Biochemist: The surface to be covered lies on Rpo4, a subunit of archaeal DNA-directed RNA polymerase.

The target sequence is: MEEEYVSLAEMKGLLEKEKAARGELNQEQQYSLGHASTFAKIDPAKVPALVKELMAIPMMSPFNAAKIADLQPTHLDDVRAIFAKERFSLPKEDAEKVLEIVRNHQ

The starting nanobody is: QVQLQESGGGLVQAGGSLRLSCKASGITGIILLSTWYRQAPGKERELVALIFQNGTIYTVDSVKGRFTISRDNVQNTVYLEMNNLKPEDTAVYYCNAILGDVLEEYWGQGTQVTVSS

Computed backbone of the complex, before any changes:
């Protein structure tokens, strides 16, 4: 039996439209968006500029900058999950900068 | 002073292979990101592949499966293994490095790759 594939980029787009329409996502929708964002891929040509901007943020590491490029977070919870195993918490202001930087390199 | 030196370019028949090398010298910090770009005659420079300090690799779709980027941290050398070459791969290939501590970008002088049919 053939399985029908819904791309993670398609799923991400659908959840982002719902968030825009309602102003917020519930917990299950936030989890689904995080998963879809995890598998969406950046245009490789944008990665160098994205990384340069991310590395200007205090506490940013090459490892986390690479994860951000891979995962393309769209919500604060996504950014916090990327830093969850660190011994520090990324300040909310800096997490918001990450989202802005990612958005500007779509 | 940081310097990048490409080598390994040349003339090759379609279907052939080449391995480009980018040796970095004068490094006083950690290379955050190494990138191969190419520029064909009359076209804009385009990214081909990149590798992060942590080993994560991105490759553009047009060369995926044919080109492989890799790194030797002992020799401070980044490679681009190019297989099943096509005439459209003809270009000057440039390596680029971004150093993590100063976020400065460095370029090599380029190496010509010519693929004949």

What is that surface like?

Structural biologist: It is mostly helical. None of these binders has been made or assayed, so structures and outcomes alike are computed. Numbering runs sequentially along each chain, with no antibody scheme, and every swap is in the binder.

Biochemist: The starting nanobody is our working design. How do you rate L to Y at position 50 with Y to R at position 58, both in CDR2?

Structural biologist: The starting nanobody has no reliable placement on the target, so what L50 and Y58 touch is unknown. The pair is predicted to be harmful, and the variant's placement is too uncertain to say why.

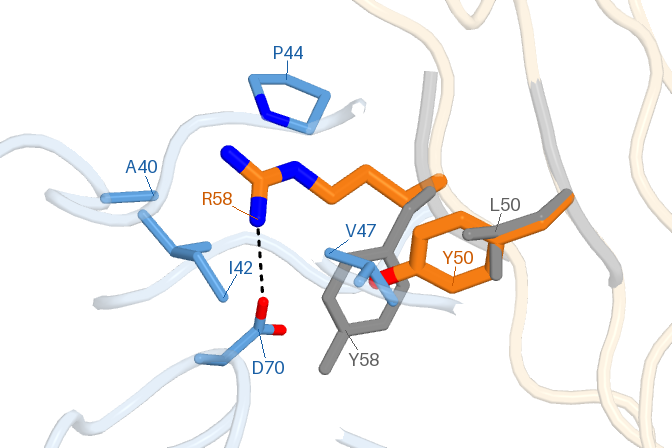
L to Y at position 50 and Y to R at position 58, with the old binder overlaid on the new pose, old side chains gray, new ones orange, and target I42, P44, V47 and D70 blue. In every panel, a dashed line is a polar contact in that particular model; the text follows the consensus of the predictions, so the two can differ.

Biochemist: Is binding lower or higher after F to Y at position 52 and T to L at position 59, also in CDR2?

Structural biologist: Neither original residue has known partners. Predicted binding is lower, and the pose stays unresolved.

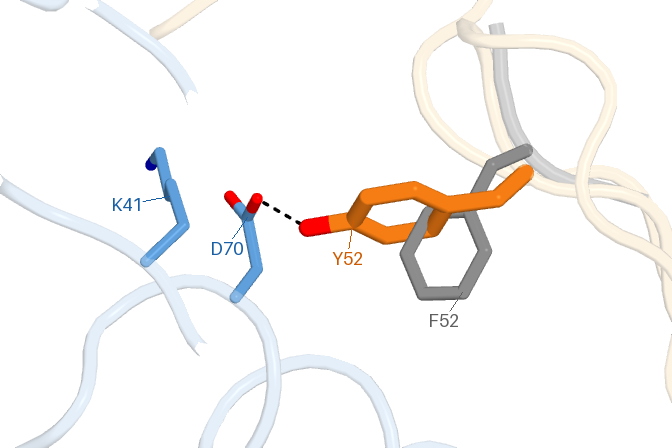
F to Y at position 52, overlaid near target K41 and D70.

Biochemist: Does L to P at position 33, in CDR1, with T to H at position 59 compromise binding?

Structural biologist: The old contacts are again unknown. Yes, in the prediction it does. Proline may restrict the loop, but no dependable structure supports that guess.

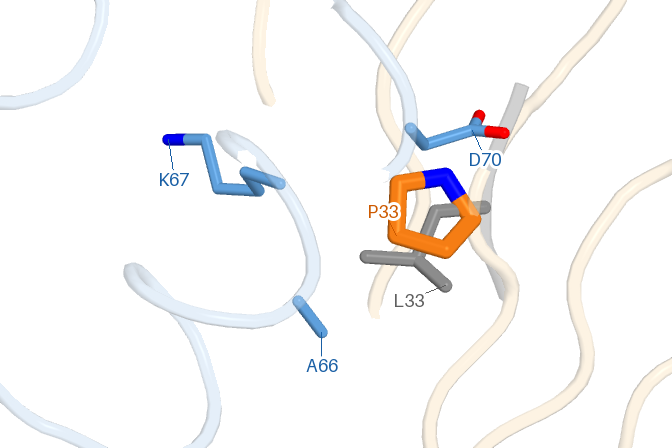
L to P at position 33, overlaid near target A66, K67 and D70.

Biochemist: Suppose I claim that F to V at position 52 with E to S at position 105, in CDR3, beats the working design. Do you agree?

Structural biologist: I can't place either old side chain, but I disagree: modelled binding is worse. No trustworthy contacts explain it.

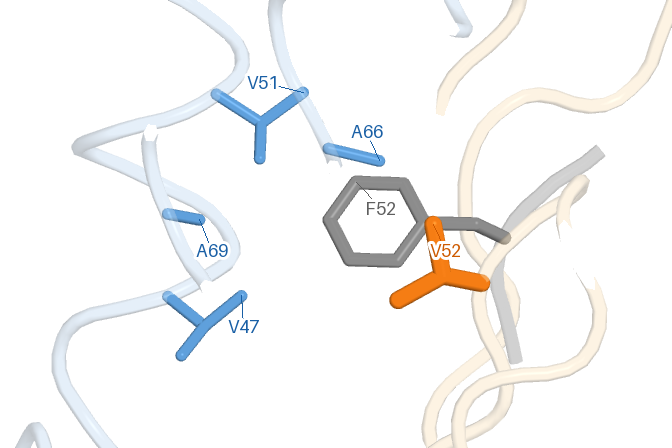
F to V at position 52, with target V47, V51, A66 and A69.

Biochemist: I wonder whether T to I at position 59 with E to W at position 105 makes a weaker binder.

Structural biologist: Their starting partners are unclear. Yes, it is expected to be weaker, and its position remains doubtful.

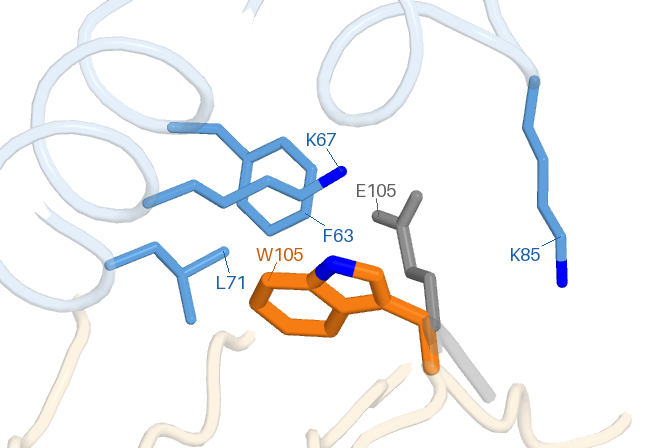
E to W at position 105, overlaid near target F63, K67, L71 and K85.

Biochemist: Rate F to N at position 52 with T to E at position 56, both in CDR2.

Structural biologist: Neither has assignable contacts beforehand. Harmful, most likely, by the prediction. The loop becomes more polar, but I can't tie that to an interface.

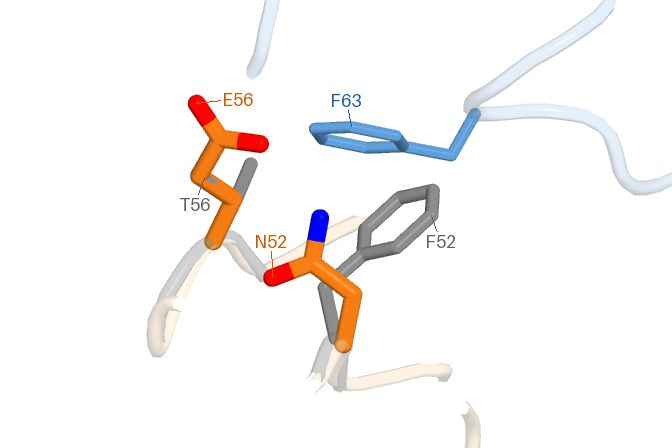
F to N at position 52 and T to E at position 56, overlaid near target F63.

Biochemist: Does binding fall or rise with Y to D at position 58 and I to R at position 98, in CDR3?

Structural biologist: The original surroundings are uncertain. Computed binding falls. Both swaps add a charge, with no credible pose to show where either lands.

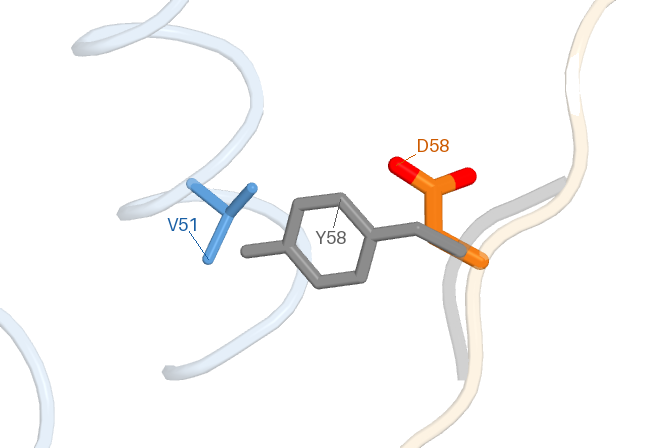
Y to D at position 58, overlaid near target V51.

Biochemist: Is binding compromised by L to W at position 33 with Y to M at position 58?

Structural biologist: I have no firm contacts for the old pair. Yes, this trial is predicted to bind worse, for reasons the structure leaves open.

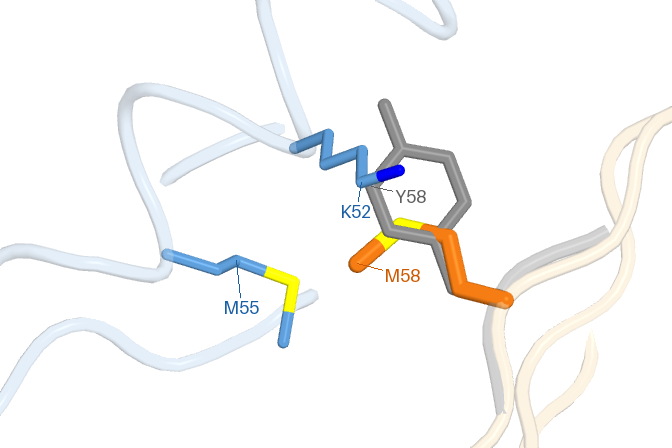
Y to M at position 58, overlaid near target K52 and M55.

Biochemist: Agree or disagree: L to I at position 50 with N to L at position 54, in CDR2, improves on the working design.

Structural biologist: What L50 and N54 meet is unsettled. I disagree, as predicted binding is worse. The greasier loop still finds no definite seat.

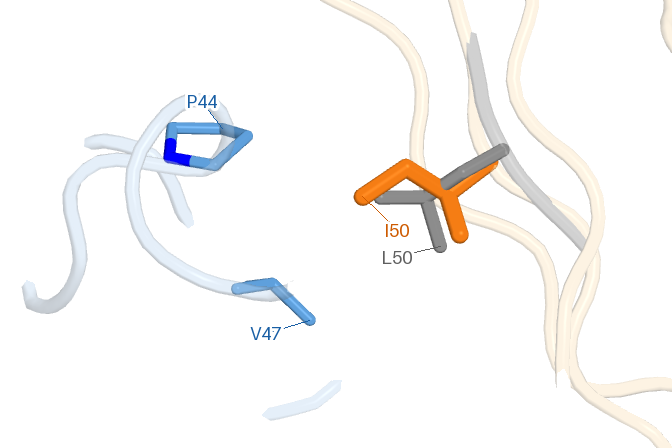
L to I at position 50, overlaid near target P44 and V47.

Biochemist: Might F to H at position 52 with L to F at position 103, in CDR3, weaken the binder?

Structural biologist: Neither starts with a clear partner. Yes, it is modelled as weaker, with no convincing interface to interpret.

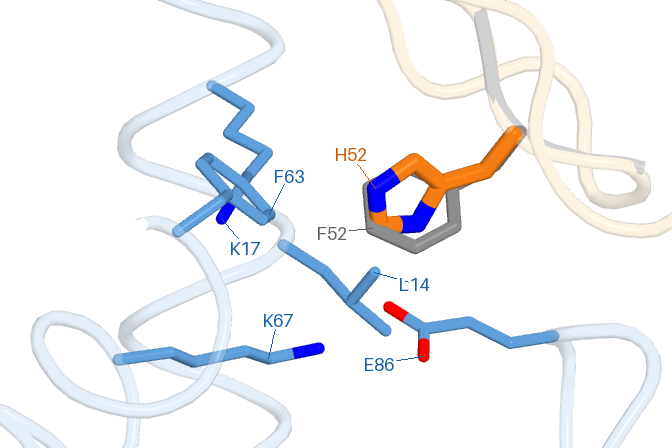
F to H at position 52, overlaid near target L14, K17, F63, K67 and E86.

Biochemist: How would you rate L to Q at position 50 with L to D at position 103?

Structural biologist: Both leucines have undetermined contacts. The swaps are expected to be harmful. Losing nonpolar surface could matter, though the pose is too doubtful to tell.

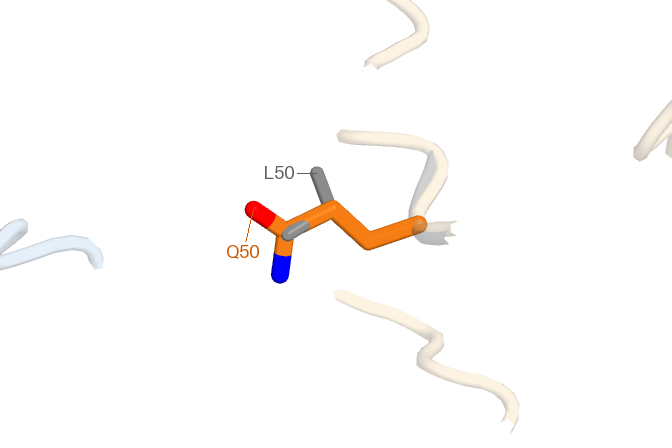
L to Q at position 50, overlaid, with no target residue close enough to draw.

Biochemist: Is binding lower or higher after T to D at position 35, in CDR1, and Q to I at position 53, in CDR2?

Structural biologist: Their earlier neighbors are unknown too. It is computed to be lower, and no reliable contacts account for that.

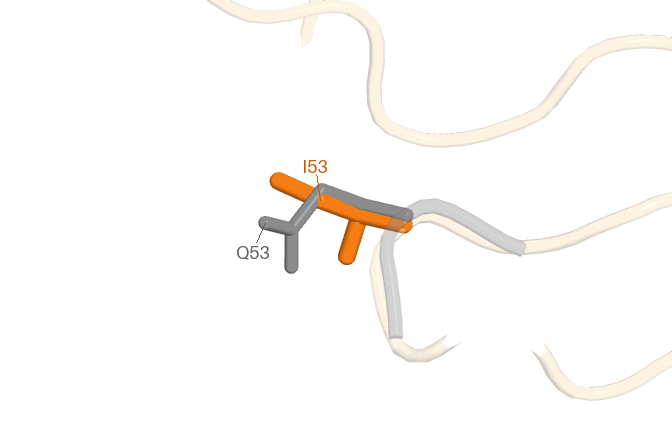
Q to I at position 53, overlaid, with no target residue within drawing range.

Biochemist: Does F to Q at position 52 with I to W at position 98 compromise binding?

Structural biologist: I can't assign partners to F52 or I98. Yes, predicted binding suffers, and the placement stays ambiguous. The starting nanobody remains the working design.

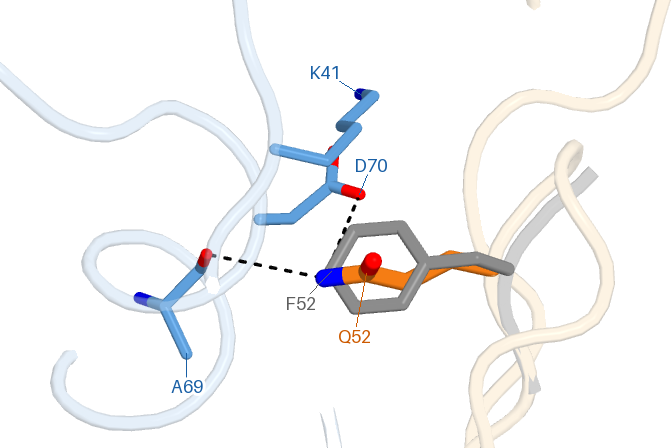
F to Q at position 52, overlaid near target K41, A69 and D70.

Biochemist: Suppose I claim that F to L at position 52 with Q to I at position 53 beats the working design.

Structural biologist: Neither old residue has established contacts. I agree: it is predicted to bind far better, and becomes the working design. The pose is now well defined, with binder L52 against target A66 and binder I53 against target P62 and F63.

Two aliphatic side chains plausibly suit this nonpolar patch. Neither earns the credit alone, and the same isoleucine fares worse when paired with aspartate at position 35.

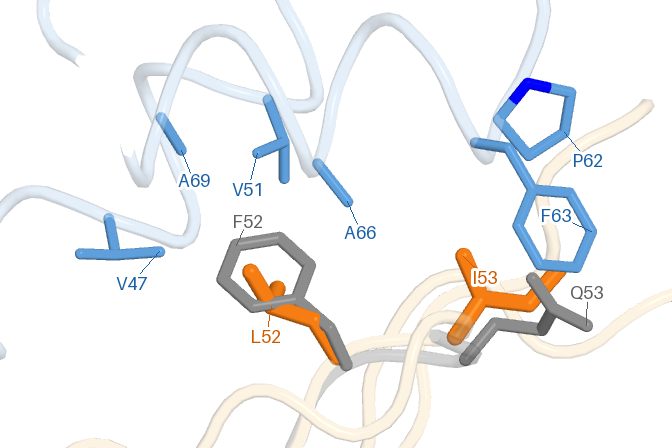
F to L at position 52 and Q to I at position 53, overlaid near target V47, V51, P62, F63, A66 and A69.

Biochemist: I wonder whether I to L at position 53 with Y to R at position 58 weakens that design.

Structural biologist: Binder I53 rests on target P62 and F63, while binder Y58 lies against target I42, P44 and V47 and hydrogen-bonds to the backbone of A69. The variant is in fact predicted to be stronger, so both swaps carry forward.

Binder L53 keeps the same partners, and R58 touches target P44 and forms a salt bridge with D70. The pose shifts: binder L32 gains target A65 and A66, and binder L33 gains target V47, while binder L50 loses target P48 and binder N54 loses target F63.

The charge pair may help, as may the repacking, but neither swap is isolated. The same arginine also appears in the unfavorable first trial, so context probably matters.

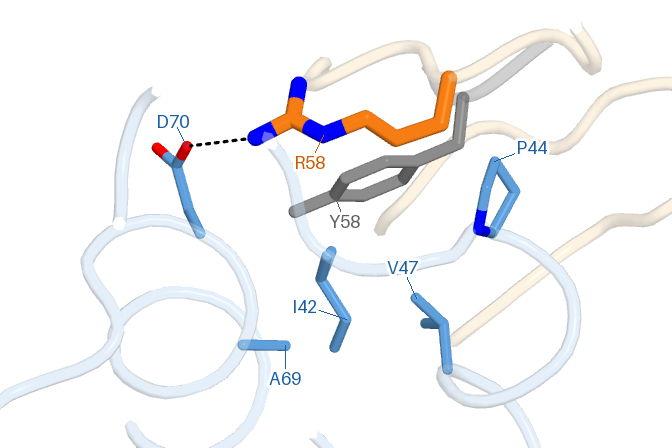
Y to R at position 58, with target I42, P44, V47, A69 and D70.

Biochemist: Rate T to I at position 56 with G to A at position 100, in CDR3.

Structural biologist: Binder T56 sits against target D70 and hydrogen-bonds to it, while binder G100 only grazes target M55 and P62. The pair is predicted to be very harmful, so the working design stands.

Binder I56 still touches target D70 but cannot make that hydrogen bond, and binder A100 presses on target P62. Binder L52 gains target V47, but binder L32 loses target M55, A65 and A66. Depriving a carboxylate of its partner may be costly, or the added methyl may nudge CDR1 away. The trial cannot separate these.

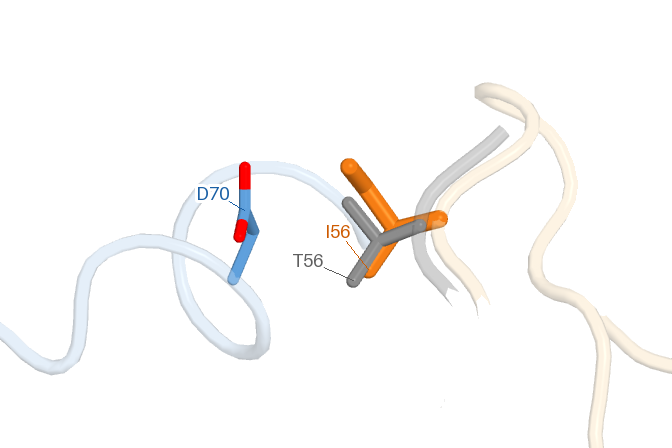
T to I at position 56, with target D70.

Biochemist: Which design comes out best overall?

Structural biologist: The one carrying F to L at position 52, Q to L at position 53 and Y to R at position 58. It is predicted to bind far better than the start, with a confidently modelled interface.

Its sequence is: QVQLQESGGGLVQAGGSLRLSCKASGITGIILLSTWYRQAPGKERELVALILLNGTIRTVDSVKGRFTISRDNVQNTVYLEMNNLKPEDTAVYYCNAILGDVLEEYWGQGTQVTVSS

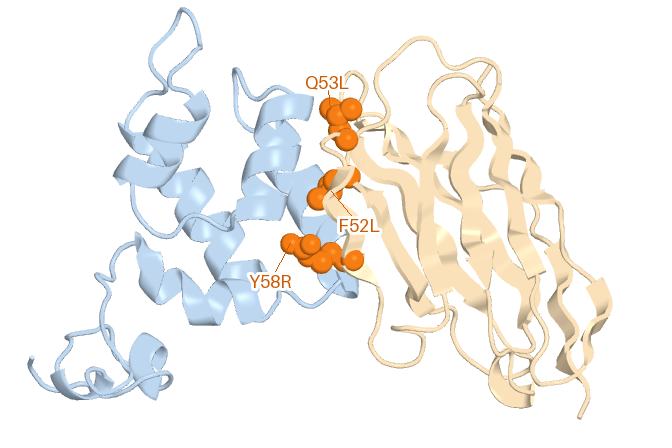
The whole final complex, target pale blue and binder pale orange, with side chains that differ from the start as orange spheres.

Biochemist: What does this target want from a binder?

Structural biologist: The predictions favor aliphatic side chains over its nonpolar helical face. Binder L52 covers target A66 and A69, binder L53 covers target P62 and F63, and binder L32 spans target V51, M55, P62, A65 and A66. Binder I30, L33, L50, I98 and L103 extend that cover, along with framework L47 and V60.

They also favor polar partners for the charges. Target D70 takes hydrogen bonds from binder N54 and T56 and a salt bridge from R58, while target K52 pairs with binder E105.

They disfavor losing the hydroxyl at binder position 56 while enlarging G100. At binder position 52, Y, V, N, H and Q all appear in poorer designs, though always beside a second swap, so those are cautions about combinations rather than verdicts on single residues.